Interviewer: The target is an Arc family DNA-binding protein from a Chloroflexota bacterium: MTIQAIRLNLPDNLLRRLTETAEATQQSVDDVLLQTIRAGLPPNLERVPQRFHADLRWLNRLDDDTLRRVAASELDADKTVEYETLLEQNQRAQLTGDQNVRLNVLREEADLMMFRRAYAFALLKWRGNPNSESVVP

The starting binder is a nanobody, numbered sequentially along its chain: QVQLVESGGGLVQAGGSLRLSCVVSGSVLIISPVGWYRQAPGKQRELVAAIASSGTTSYVDSVKGRFTISKDNAKKTVYLQMNSLKPEDTADYFCNLWTSLLPPIDVWGQGTQVTVSS

Predicted starting complex, target first:
Amino acid sequence: MTIQAIRLNLPDNLLRRLTETAEATQQSVDDVLLQTIRAGLPPNLERVPQRFHADLRWLNRLDDDTLRRVAASELDADKTVEYETLLEQNQRAQLTGDQNVRLNVLREEADLMMFRRAYAFALLKWRGNPNSESVVP
Amino acid sequence: QVQLVESGGGLVQAGGSLRLSCVVSGSVLIISPVGWYRQAPGKQRELVAAIASSGTTSYVDSVKGRFTISKDNAKKTVYLQMNSLKPEDTADYFCNLWTSLLPPIDVWGQGTQVTVSS
Repeated sequence: MTIQAIRLNLPDNLLRRLTETAEATQQSVDDVLLQTIRAGLPPNLERVPQRFHADLRWLNRLDDDTLRRVAASELDADKTVEYETLLEQNQRAQLTGDQNVRLNVLREEADLMMFRRAYAFALLKWRGNPNSESVVP
Repeated sequence: QVQLVESGGGLVQAGGSLRLSCVVSGSVLIISPVGWYRQAPGKQRELVAAIASSGTTSYVDSVKGRFTISKDNAKKTVYLQMNSLKPEDTADYFCNLWTSLLPPIDVWGQGTQVTVSS
């Protein structure tokens, strides 16, 4: 990882706001500045496993109405029941080989669904307030 | 309407290799997992390999190290590379989709027959 330095000439009122914020939160001015810059950038995926990034970046192209549908999406009821049943059987060491394959895939899909919902929500929040930092939890 | 067409089966000697193909209609392959199943005469259909939407693969123990599932989104095709084939791999092979946003589609094609001779 390469860290680079830049110099900024800040208006007096902006520097005062940064300094006051840093004092109030017991942070350095540099930390407040970095937090502000990160909040102004689109949501990052650093905390999301790499294998899901391509699917999530595709969401950047969707309009707000479609993103709202993604944010509200759920695994269908039949798949949810199957997933929960397979999880219970796995705790009891009762899975067949094919059921174990199926559980592994369903776990991946449940994780992807969770990240798609979170990223869609983060995108909507960021589009409505681009000055706040957005990250997928 | 989603349609699945399997191909690539045939007669092969034990120890040989075959590559099965599953052509999927539409763009659901990008966001849908695919499973390869097999059915020997008189037996129930069993899942042997699957590829998740993320590209993560999973296999039953009897085929691990011998079979490889993969996909090509541009061709809307899922492959099953079968190496070191054994007579017990003889079966009809089928592919099926799991959609994460829709009810499961219970549509099966005709399959493709694999016969492994001694």

Designer: All structures and binding changes here are computational predictions, not experimental observations.

Interviewer: Weaker or stronger: the binder with I31F and V34A?

Designer: Neither, by prediction, so the starting design remains the running best. In CDR1, I31 only grazes target D55 and E109, whereas phenylalanine rests against target D55 and W58. Binder position 34 has no lasting contact either way. The added packing brings this pair no net gain.

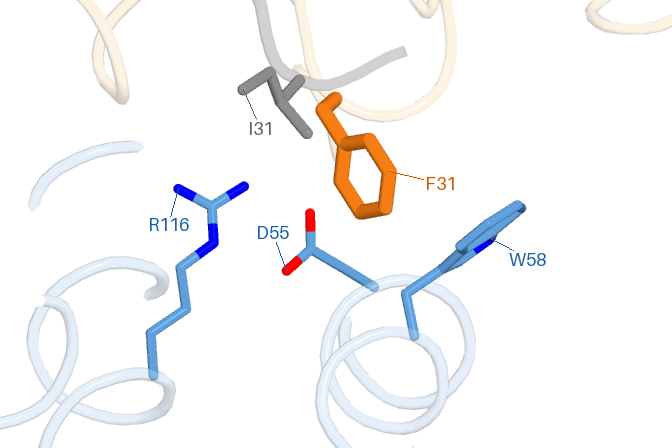
Binder mutation I31F beside target D55, W58 and R116, with the old side chain gray, the new one orange and target residues blue. In every panel, a dashed line is a polar contact in that particular model; only those that persist from model to model count as bonds in the text.

Interviewer: Does the variant with A52L and L101F bind the target less well than the running best?

Designer: Yes, it is predicted to bind far less well. A52 in CDR2 sits against target E108, and L101 in CDR3 brushes target M113 and R116. With both enlarged, the binder has no reliable placement. Crowding is plausible, but either mutation could be responsible.

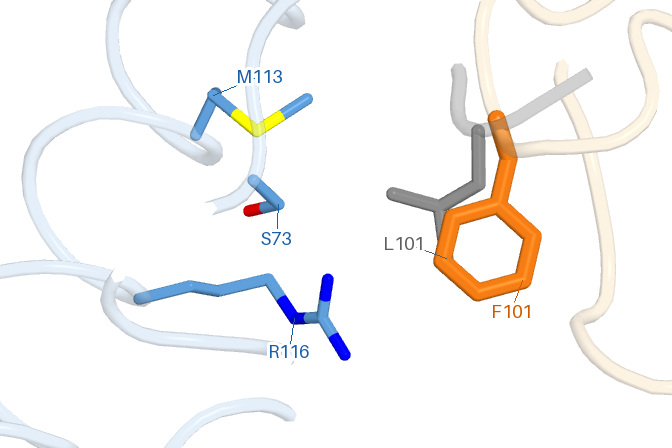
L101F, overlaid on the earlier pose, with target S73, M113 and R116.

Interviewer: Will S54E and P104E let the binder engage the target more strongly?

Designer: No, far less strongly in the prediction, with no dependable pose. Binder S54 lies against target R51 and F52 and hydrogen-bonds to E108, while binder P104 skims target D76. Both mutations put negative charge near an acidic target residue, so repulsion may contribute.

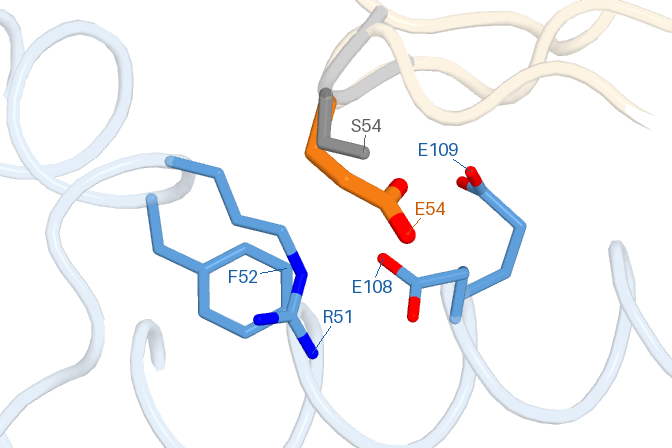
S54E, superimposed on the earlier pose, with target R51, F52, E108 and E109.

Interviewer: If we introduce T56L, should we expect the binder to improve?

Designer: No, expect a steep decline. T56 in CDR2 both touches target E108 and hydrogen-bonds to it. Leucine is bulkier and has no hydroxyl to offer the carboxylate, which may explain why this candidate cannot be placed with confidence.

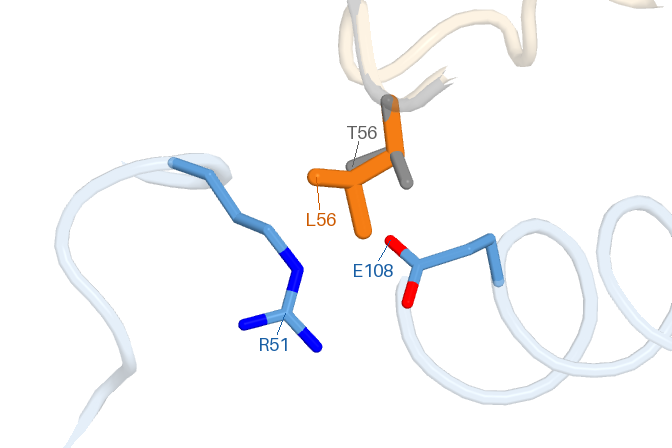
T56L, overlaid on the earlier pose, with target R51 and E108.

Interviewer: If S58I and L101T were the only differences from the running best, would binding remain the same?

Designer: No, predicted binding would fall sharply. Binder S58 nestles against target V101 and hydrogen-bonds to N104, a bond isoleucine's side chain cannot make. Binder L101 has only glancing contact with target M113 and R116. I suspect the lost hydroxyl, but the new pose is uncertain and the two effects cannot be separated.

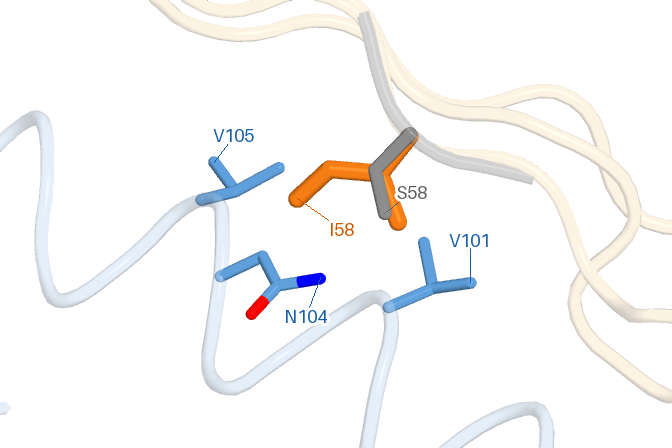
S58I, superimposed on the earlier pose, with target V101, N104 and V105.

Interviewer: Is the binder weaker or stronger with P33A?

Designer: Much stronger, as modelled, and this becomes the running best. P33 in CDR1 contacts target V105 and E109, while alanine keeps only E109. Elsewhere, binder W98 trades target R102 for L106 and E109, and binder L101 reaches target V70. Removing the rigid proline ring may let CDR3 settle better against the target's helices.

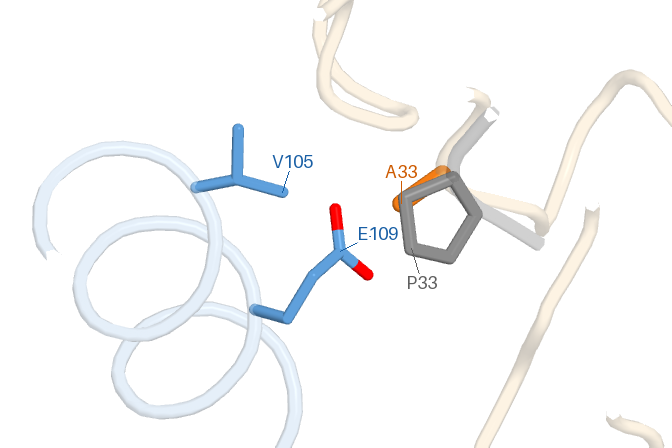
P33A with target V105 and E109.

Interviewer: Does a candidate adding V28I and I31F bind less well than that running best?

Designer: No, it is predicted to bind better, and both mutations carry forward with P33A. Binder I31 touches target W58 and makes a backbone hydrogen bond to R116; F31 instead lies against target D55 and W58. Binder position 28 makes no persistent contact, and binder L101 loses target V70 and R116. Aromatic packing against tryptophan is an appealing explanation, but I31F brings no gain in its earlier pairing, so the accompanying mutations may matter.

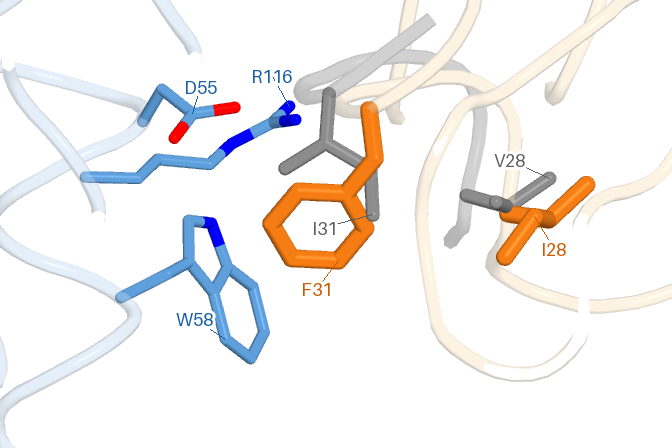
I31F and V28I with target D55, W58 and R116.

Interviewer: Will F31Y let the binder hold the target more strongly?

Designer: No, the computed binding is far weaker. Tyrosine keeps the packing against target W58 and adds a hydrogen bond to it, but packing against target D55 disappears and the pose moves. Accommodating the extra hydroxyl seems to cost more than the new bond returns.

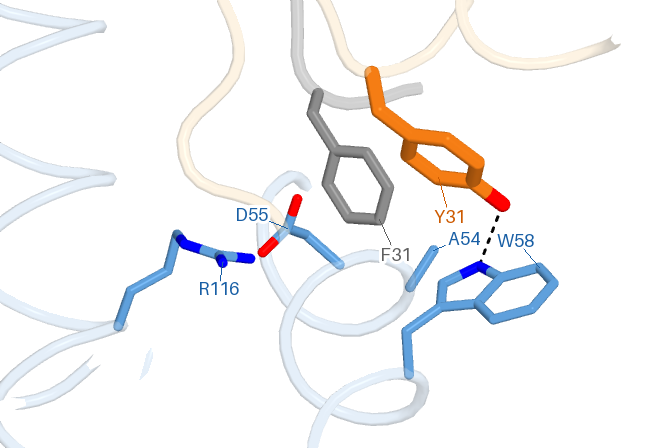
F31Y with target A54, D55, W58 and R116.

Interviewer: Should we expect an improvement from introducing N96L?

Designer: No, expect a large decline. N96 in CDR3 only brushes target R102, and leucine finds no stable partner, although binder W98 gains contact with target V105. These small changes do not explain the size of the drop.

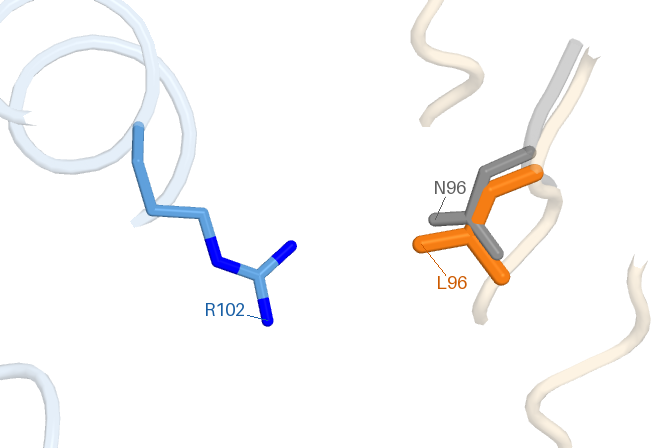
N96L with target R102.

Interviewer: With S53G and Y59L as the only differences from the running best, would binding stay the same?

Designer: No, it is predicted to decrease greatly. Binder S53 hydrogen-bonds to target E109 through both backbone and side chain, and glycine retains only the backbone bond. Binder position 59 grazes target V101 before and after. Losing the serine hydroxyl and loosening CDR2 could account for this, though Y59L may contribute.

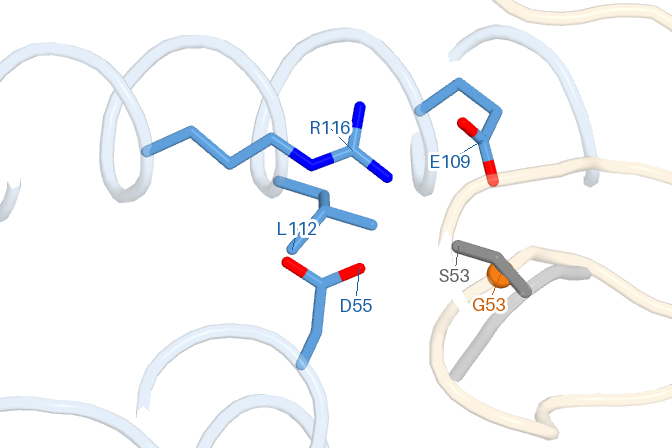
S53G with target D55, E109, L112 and R116.

Interviewer: Weaker or stronger with I30K?

Designer: Far weaker, by prediction. Both side chains lean on target W58, but framework V60 of the binder loses its contact with target G97. A branched hydrophobic residue probably suits the tryptophan surface better than a flexible, charged one.

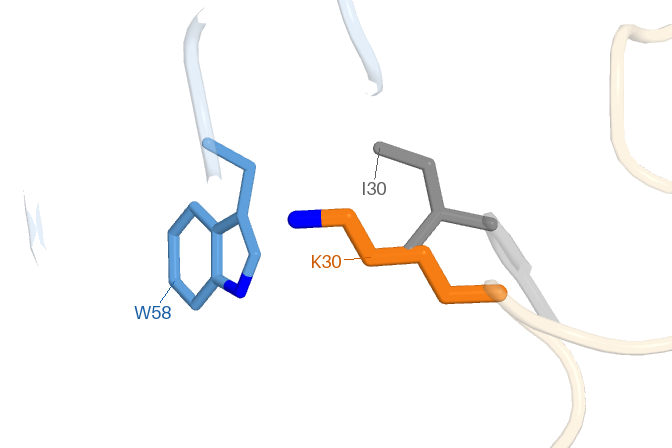
I30K with target W58.

Interviewer: Does the A50S variant bind less well than the running best?

Designer: Yes, far less well in the model, which yields no trustworthy pose. A50 in CDR2 lightly touches target V101 and V105. Those valine side chains offer a hydroxyl no partner, so burying serine there may be costly.

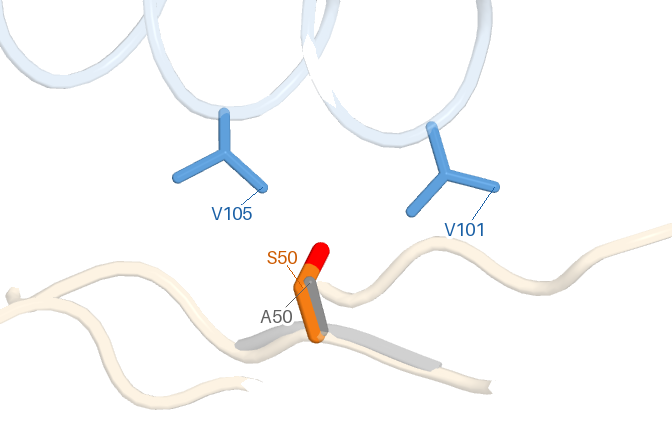
A50S, overlaid on the earlier pose, with target V101 and V105.

Interviewer: Will F31I and A52S make the binder engage more strongly?

Designer: No, it is expected to engage much less strongly. Binder residue 31 leaves target D55 and W58 for V70, while binder residue 52 stays against target E108. Binder I30 picks up target L62, and binder N73 meets target W58. Meanwhile, binder S54 loses its packing against target R51 and F52, as binder T56 does against E108. This suggests a less favorable seating, which I cannot assign to either mutation alone.

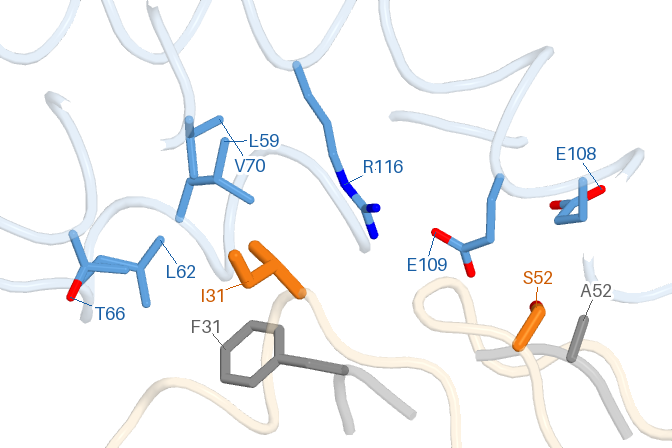
F31I and A52S with target L59, L62, T66, V70, E108, E109 and R116.

Interviewer: If we introduce L102F, should the binder improve?

Designer: No, expect no meaningful change, so leucine stays. L102 in CDR3 lies against target R69 and S73, while phenylalanine keeps R69 and exchanges S73 for V70. The site appears to accept the larger ring without rewarding it.

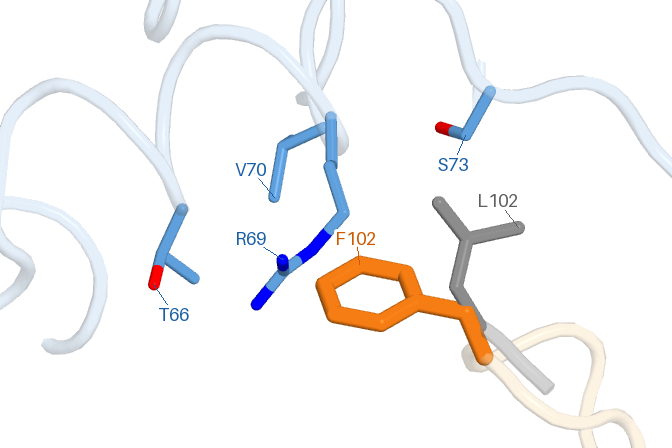
L102F with target T66, R69, V70 and S73.

Interviewer: If only F31L and A52N differed from the running best, would binding remain the same?

Designer: No, modelled binding would drop steeply, leaving no convincing pose. The binder gives up its aromatic ring against target D55 and W58 and puts a larger, polar residue where alanine meets target E108. Either could spoil the fit.

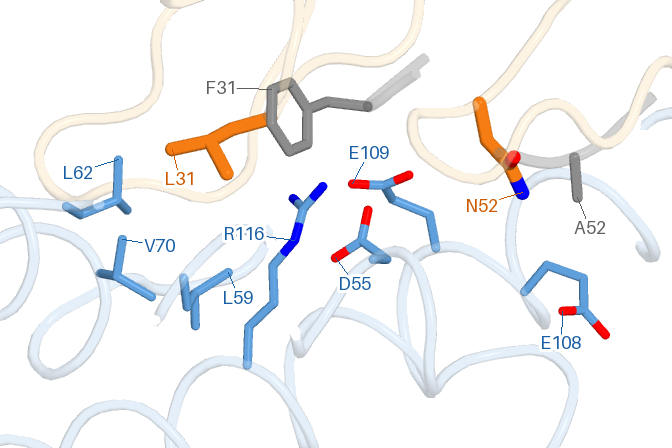
F31L and A52N, superimposed on the earlier pose, with target D55, L59, L62, V70, E108, E109 and R116.

Interviewer: Which design comes out best overall?

Designer: The one with V28I, I31F and P33A, which has a confidently modelled interface and is predicted to bind far better than the start: QVQLVESGGGLVQAGGSLRLSCVVSGSILIFSAVGWYRQAPGKQRELVAAIASSGTTSYVDSVKGRFTISKDNAKKTVYLQMNSLKPEDTADYFCNLWTSLLPPIDVWGQGTQVTVSS

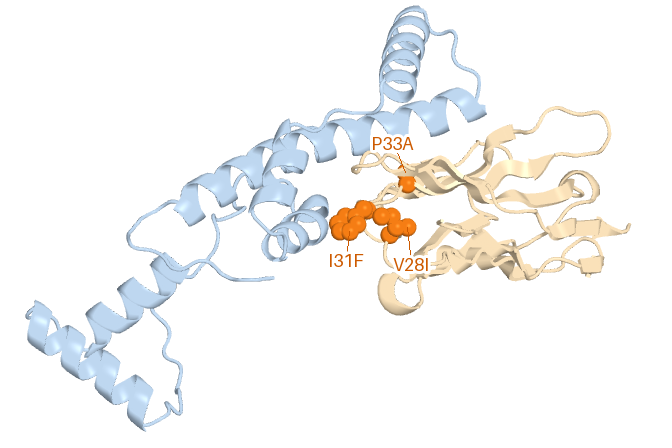
The final complex, with the target pale blue, the binder pale orange and the side chains from V28I, I31F and P33A as orange spheres.

Interviewer: What does this target want from a binder?

Designer: The predictions favor small residues facing the target helix that carries V101 through E109. Binder S53 hydrogen-bonds to target E109, binder S54 and T56 to target E108, and binder S58 to target N104. Alanine does better than proline at binder position 33 and better than serine at 50. Every replacement of binder A52 fares badly, though always alongside another mutation.

They also favor hydrophobic packing against target W58, supplied by binder I30 and F31. In CDR3, W98 contacts target L75, K79, L106 and E109, binder D106 forms a salt bridge with target K79, and binder position 102 accepts leucine or phenylalanine. Framework L47 and V60 add packing, though, like W98 and D106, they are never varied.

The predictions argue against swapping the binder's CDR2 hydroxyls for bulky or acidic side chains, and against lysine at 30, tyrosine at 31 or leucine at 96. Even lightly contacting binder positions, such as 50 and 96, deserve caution.